Engineer: The target's very first residue, a methionine, lies in the site, among helices and loops of orotidine-5'-phosphate decarboxylase. The binder is a 65-residue minibinder.

Target: MNYCESLIYNSRKYKSIVCMGLDPVLEDIPIRKDSIRNTIVAFYEGILNKCLQNHIYPACVKPNYAFYAQYGIEGLHALCDVITLFGNEGLPVILDVKRGDIGKTAIAYAKESFEFFKADAVTLSPYLGFDSIKPFTSNYPDKGYYILVKTSNKSSSEIQDIVVNNEPLYLLIAKKLIEWYAPGIGAVVGATFPQQLNDIITVFEESGKDIPLLIPGIGTQGGDMEAVIKILNNSKNKGLHRVNASSSINYAYKESQYHNKNFDEAAVEALKILNETLGY

Starting design: MSALDDLRERVREYVEWKRGSRYSRRAFHNHADYFRELADRAGMADISDEELRALVDEVLDEYGI

Predicted starting complex, target first:
């Protein structure tokens, strides 16, 4: 089984295409333990255990390195613990680091991601070119590598929409992924620009290569859920792609519709609704 | 190679691949439906769940999992 085959397998097994973010903000965690590390771990353990109890799952999880590193060494210990927690249940882990470096530096980041953290996939910036990608794909050929193509943030257009040789830069980057192709190369494509999402999927499908998408921005950055659902339903392989949601699941307990629910119950209900909305 | 030997090698390939992940023995058992798919591909479609689990556990023991 390669990484892309595992995406299809996991979408069927978990009845989901949701990538659940694991992005702790201590102020938003409604429980406290004796340390930052134990607080973060207990929070995500609570959510995971409720997923298991109710048989409601994401297809994978995505911790962002920054939300752990902001708490220093204790935070990084929590990152290791959280990766182990979900890995012990067989849920794939995408380590969101957005690495963009070359040479020995890129090799060190690949070792950190795939040997130290033992993530199943990583996020990478294409800005430095293939020299920043090849150390990951060549040394760790069985992994996933989600390369930034079009990000969901408002300012993405300042660089990514610049027209070069009569094409927007994000399409030129999409074509570079095809040129650089190795099994497990995927793309980060935001939900906030549905026409651009459709254009990128079209380019990848016309290439005949299986390029999985990681689609952030659906719930809180003006994402158009209906447009994304339509695009994914019309795609060749919906189960290849992942729709990312983080705070809308993790902190669902804060929403008025979930008052009187414990944080773990609210998270699983939000996850259930998102799975159903995506057709699962 | 016998059908049993083919199945064992397919299980080894999967376990070796997932050694790069944080998979515990429980994680592998949670993916028992994939091991059933491997059994079907190896021509072992009538292997019992108990026998398949035992074969998987033997391979996991080889990897120290």
């Amino acid at each position: 089984m390669n990484y892309c085959e595992s995406l299809i397998y996991n979408s069927r097994k978990y009845k989901s295409i949701v990538c659940m973010g694991l992005d702790p903000v201590l102020e938003d965690i409604p429980i406290r333990k004796d340390s930052i590390r134990n607080t973060i771990v207990a929070f995500y353990e609570g959510i995971l255990n409720k997923c298991l109890q109710n048989h409601i799952y994401p297809a994978c999880v995505k911790p962002n390195y920054a939300f752990y590193a902001q708490y220093g060494i204790e935070g990084l210990h929590a990152l290791c613990d959280v990766i182990t927690l979900f890995g012990n249940e067989g849920l794939p882990v995408i380590l969101d680091v957005k690495r963009g470096d070359i040479g020995k530096t890129a090799i060190a980041y690949a070792k950190e991601s795939f040997e130290f953290f033992k993530a199943d996939a990583v996020t990478l910036s294409p800005y430095l070119g293939f020299d920043s990608i090849k150390p990951f794909t060549s040394n760790y050929p069985d992994k996933g590598y989600y390369i930034l193509v079009k990000t969901s943030n408002k300012s993405s257009s300042e660089i990514q929409d610049i027209v070069v040789n009569n094409e927007p830069l994000y399409l030129l980057i999409a074509k570079k992924l095809i040129e650089w192709y190795a099994p497990g190369i995927g793309a980060v494509v935001g939900a906030t620009f549905p026409q651009q999402l459709n254009d990128i999927i079209t380019v990848f499908e016309e290439s005949g290569k299986d390029i999985p998408l990681l689609i952030p921005g659906i719930g809180t950055q003006g994402g158009d859920m209906e447009a994304v659902i339509k695009i994914l339903n019309n795609s060749k392989n919906k189960g290849l792609h992942r729709v990312n949601a983080s705070s809308s699941i993790n902190y669902a307990y804060k929403e008025s519709q979930y008052h009187n629910k414990n944080f773990d119950e609210a998270a699983v209900e939000a996850l259930k609704i998102l799975n159903e909305t995506l057709g699962y | 190679m016998s059908a049993l030997d083919d199945l064992r090698e397919r299980v080894r390939e999967y376990v070796e691949w997932k050694r790069g992940s944080r998979y515990s023995r429980r994680a592998f058992h949670n993916h028992a439906d994939y091991f059933r798919e491997l059994a079907d591909r190896a021509g072992m479609a009538d292997i019992s769940d108990e026998e398949l689990r035992a074969l998987v556990d033997e391979v996991l023991d080889e990897y120290g999992i």

How do they meet?

Analyst: All structures and outcomes here are computed, and none is measured. The binder's first helix covers target Met1, the following loop lies against target Lys118 and Gly90, and the second helix faces target Tyr9, Lys13 and Glu89.

Engineer: What does R19M, in the first helix, do?

Analyst: It ranks better and is carried forward. Both side chains only graze target Lys118, so removing a positive charge near that lysine may help. Elsewhere, binder Arg22 gains a hydrogen bond to target Thr84 and packing against Phe117, while binder His31 settles against target Gly90.

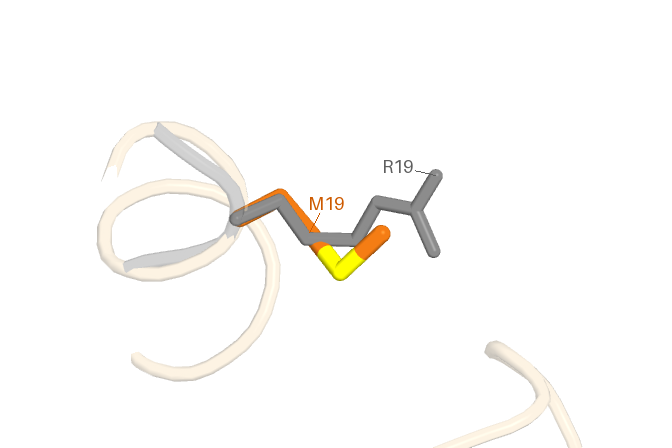
R19M has no target residue near enough to draw; close-ups show old side chains in gray, new ones in orange and target residues in blue. Dashes in these pictures mark polar contacts in a single prediction; a bond that most other predictions lack is treated as absent in the text.

Engineer: And D5E+W17F, in the same helix?

Analyst: The pair is predicted to be neutral and is not kept. Binder position 5 makes no lasting contact either way. Phe17 preserves the tryptophan's packing on target Met1, Asn2, Ser6 and Asp142, but lacks the ring NH to bond with the Asp142 backbone.

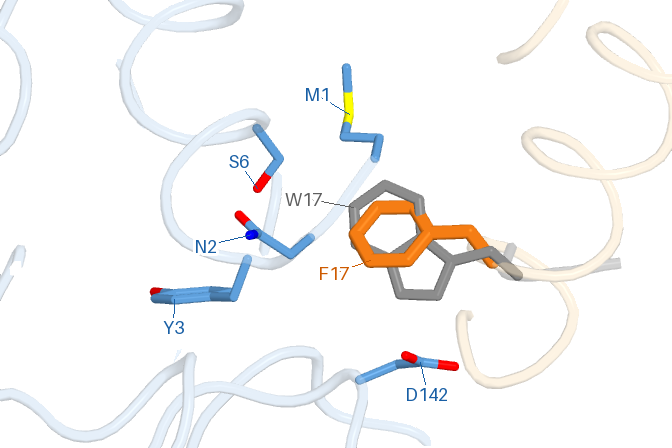
W17F with target Met1, Asn2, Tyr3, Ser6 and Asp142.

Engineer: What about R26Q, in the second helix?

Analyst: Predicted affinity is far lower. Binder Arg26 lies against target Glu89 and forms a salt bridge with it. Glutamine is shorter and uncharged, and the variant cannot be placed reliably, which suggests that the charge pair anchors the binder.

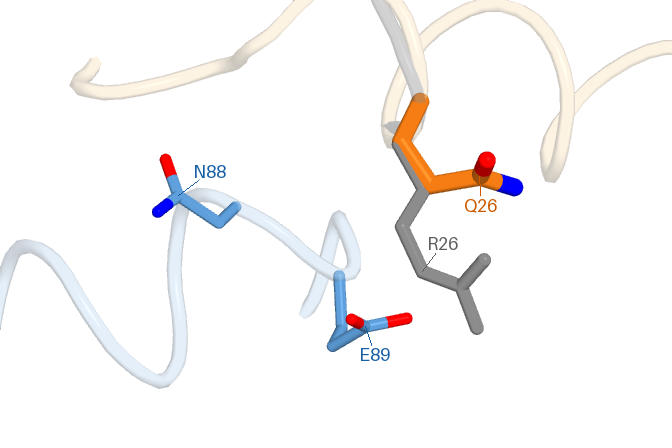
R26Q with target Asn88 and Glu89.

Engineer: And N30S, a turn further along?

Analyst: It ranks worse. Binder Asn30 hydrogen-bonds to both the side chain and backbone of target Glu89. Serine, probably too short to reach, keeps only the bond from its own backbone to target Lys13. Binder Ala27 and His31 also lose their bonds to target Asn88 and Tyr14, respectively.

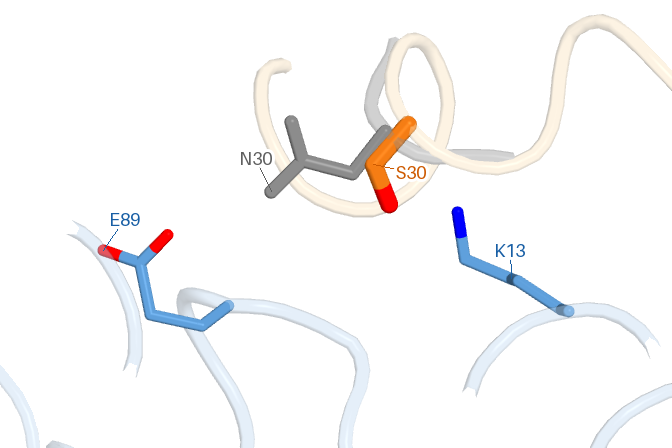
N30S with target Lys13 and Glu89.

Engineer: How does W17F+R22A fare, spanning the first helix and loop?

Analyst: It is predicted to be beneficial and becomes the best design so far. Binder Phe17 adds packing on target Tyr3. Ala22 gives up the arginine's hydrogen bonds to target Thr84, Phe116 and Phe117, but still touches Ile83 and bonds backbone to backbone with Lys118. A small residue may let the loop sit closer. Binder Ser21 loses its bond to target Asp120, while binder Glu37 gains a salt bridge to target Arg12. W17F appeared earlier in a neutral pair, which hints at R22A, but neither mutation is isolated.

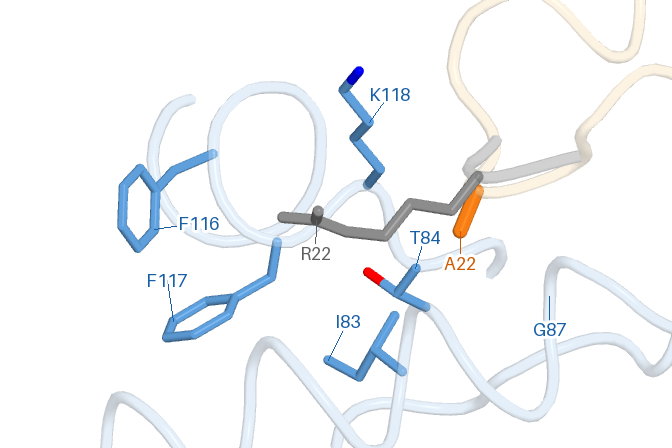
R22A with target Ile83, Thr84, Gly87, Phe116, Phe117 and Lys118.

Engineer: What happens with S21N, in the loop?

Analyst: By the model, it is much less likely to bind. Binder Ser21 now only brushes target Lys118, Asp120 and Lys143, yet asparagine leaves no dependable pose. Such light contacts don't explain the drop; the loop may need a small residue here.

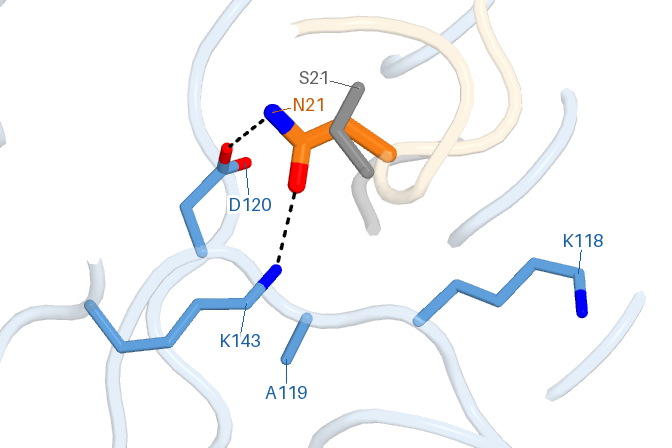
S21N with target Lys118, Ala119, Asp120 and Lys143.

Engineer: And E37Y, in the second helix?

Analyst: Predicted affinity is lower. Binder Glu37 pairs with target Arg12, whereas the uncharged tyrosine finds no steady partner. Losing that salt bridge is the likely cost.

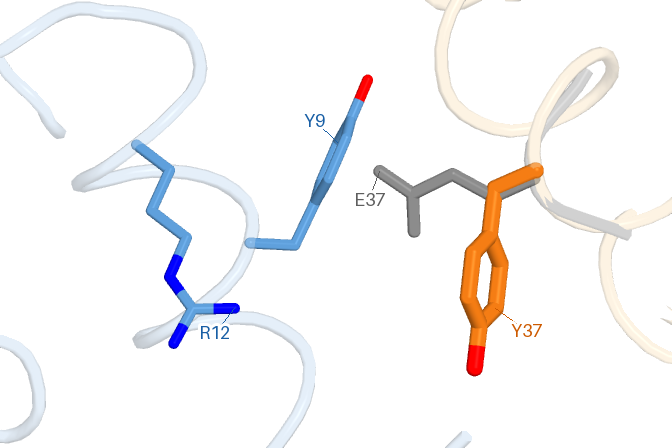
E37Y with target Tyr9 and Arg12.

Engineer: What about A27V+Y34M, also in that helix?

Analyst: That variant ranks far worse. Binder Ala27 comes close enough to target Asn88 for their backbones to hydrogen-bond, and binder Tyr34 rests on target Met1 and Tyr9. With both changed, the binder's placement is uncertain. Branched valine could crowd the backbone, or methionine could be a poor substitute for a flat ring; their effects can't be separated.

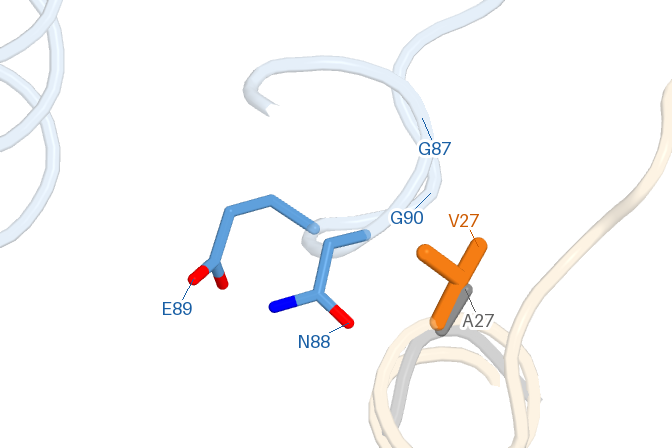
A27V with target Gly87, Asn88, Glu89 and Gly90, the variant laid onto the earlier design's pose.

Engineer: How about H31F, between those positions?

Analyst: It is predicted to be strongly deleterious. Binder His31 nestles against target Tyr9, Lys13 and Gly90, hydrogen-bonding to target Tyr14 and the Gly90 backbone. Phenylalanine offers a ring without the nitrogens, and no convincing pose emerges. This spot seems to need polar atoms as well as shape.

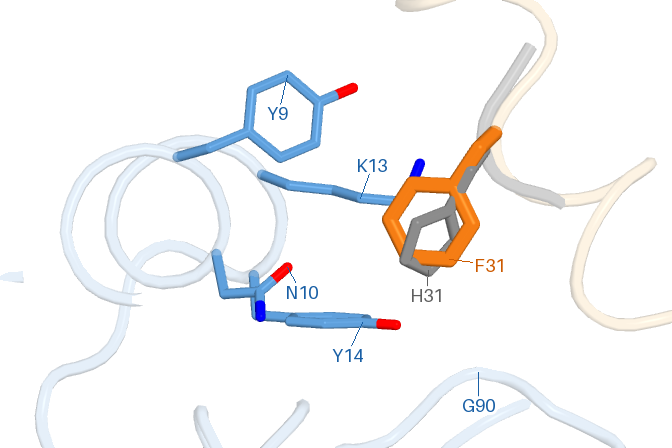
H31F with target Tyr9, Asn10, Lys13, Tyr14 and Gly90.

Engineer: And Y23H+E37H, in the loop and second helix?

Analyst: Together they rank far worse. Binder Tyr23 packs against target Gly87 and Gly90 and bonds to the Gly90 backbone; histidine retains only the Gly90 packing. Binder His37 loses the salt bridge to target Arg12, and binder Lys18 its bridge to target Asp120. Either mutation could contribute.

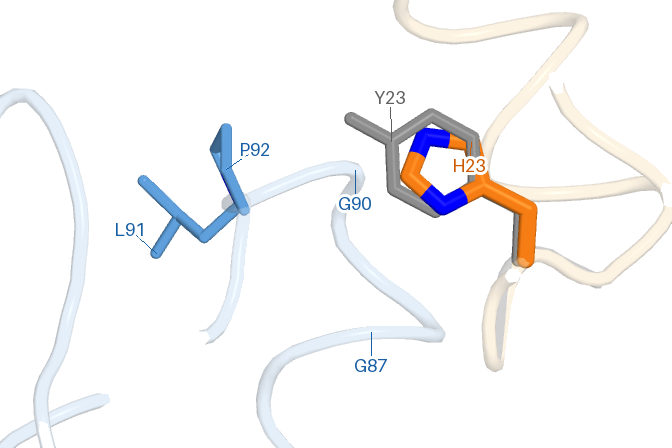
Y23H with target Gly87, Gly90, Leu91 and Pro92.

Engineer: What does F17H do in the first helix?

Analyst: Predicted affinity falls sharply. Binder Phe17 spreads over target Met1, Asn2, Tyr3, Ser6 and Asp142, while histidine yields no trustworthy complex. Its smaller, more polar ring probably covers this patch poorly.

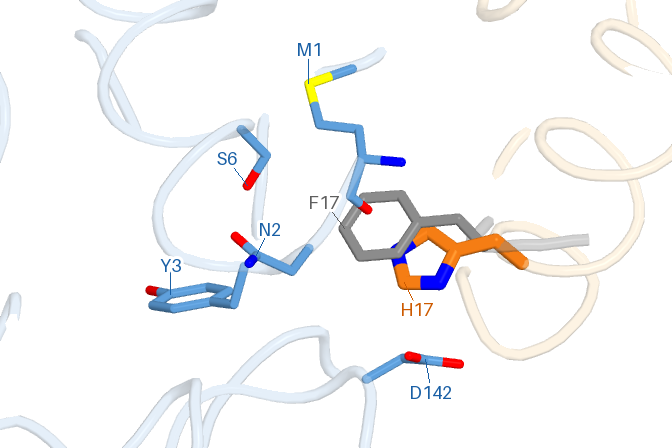
F17H with target Met1, Asn2, Tyr3, Ser6 and Asp142.

Engineer: And R26N+A27M, side by side in the second helix?

Analyst: The model makes this variant far less likely to bind, and cannot position it with confidence. Asparagine cannot reproduce binder Arg26's salt bridge to target Glu89, and methionine adds bulk where binder Ala27 meets target Asn88. Given R26Q, losing the arginine could be enough, so methionine's share is unknown.

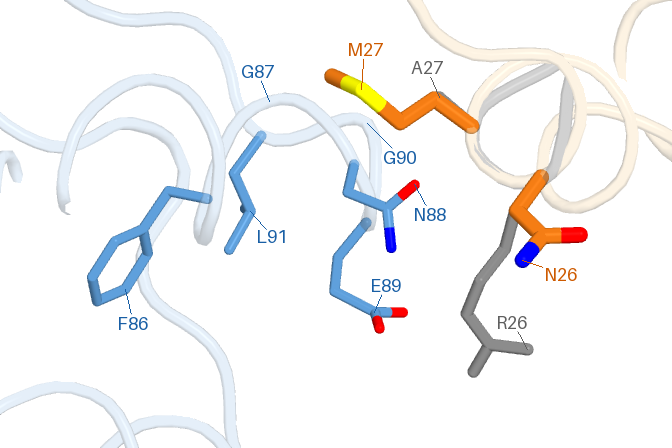
R26N+A27M with target Phe86, Gly87, Asn88, Glu89, Gly90 and Leu91, the variant laid onto the earlier design's pose.

Engineer: What about F17L?

Analyst: It ranks far worse. Leucine is hydrophobic, but no reliable pose replaces the one with binder Phe17 over the target's N-terminus. With tryptophan and phenylalanine tolerated, and histidine and leucine not, the patch appears to want a broad, largely nonpolar ring.

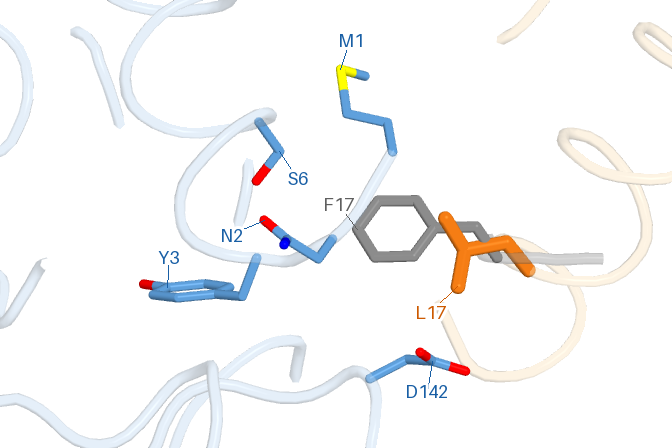
F17L with target Met1, Asn2, Tyr3, Ser6 and Asp142.

Engineer: And Y23F, in the loop?

Analyst: Predicted affinity is higher, and the mutation is kept. Binder Phe23 still rests on target Gly90, but loses the hydrogen bond to its backbone and the packing on Gly87. The contacts don't explain the gain. Histidine lost the same ones in its variant, so perhaps a nonpolar ring matters more here than the bond.

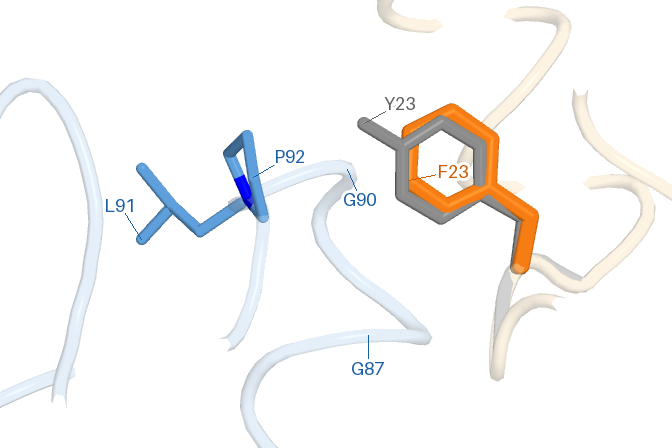
Y23F with target Gly87, Gly90, Leu91 and Pro92.

Engineer: What does D33N do in the second helix?

Analyst: It is predicted to be highly deleterious. Binder Asp33 packs against and hydrogen-bonds to target Tyr9, and forms a salt bridge with Lys13. Asn33 loses all of this and merely skims target Ser256, suggesting a shifted pose. The two side chains are similar in size, so the negative charge is probably what counts.

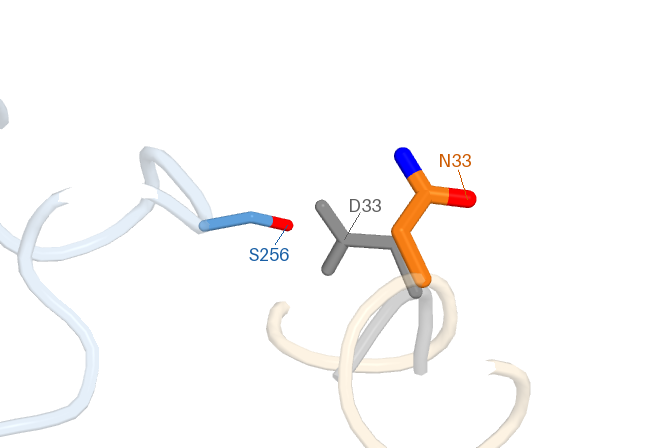
D33N with target Ser256, the old binder laid onto the new pose.

Engineer: Which design comes out best overall?

Analyst: The one carrying W17F+R19M+R22A+Y23F. It ranks far better than the start, and its predicted interface is confident.

Final design: MSALDDLRERVREYVEFKMGSAFSRRAFHNHADYFRELADRAGMADISDEELRALVDEVLDEYGI

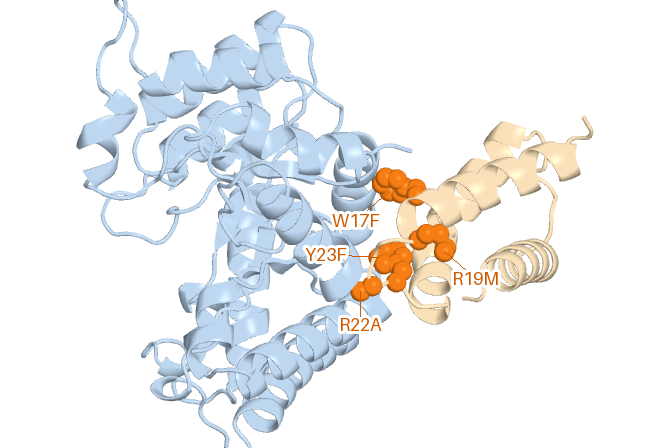
The whole final complex, with the target pale blue, the binder pale orange and side chains that differ from the start as orange spheres.

Engineer: So what does this target want from a binder?

Analyst: The predictions favor a precisely matched polar face on the second helix: Arg26 and Asn30 for target Glu89, His31 for target Tyr14 and Gly90, and Asp33 for target Tyr9 and Lys13. Glutamate is preferred to tyrosine at binder position 37, although its salt bridge is not evident in the final model.

They also favor a broad aromatic at binder position 17 over the target's N-terminus, methionine over arginine at 19, and phenylalanine at 23 against target Gly90. Small residues appear to suit binder positions 21, 22 and 27, though 22 and 27 change only in paired mutations. The changes to avoid are neutralizing binder Arg26 or Asp33, shortening Asn30, removing His31's polar atoms, enlarging Ser21 and shrinking Phe17.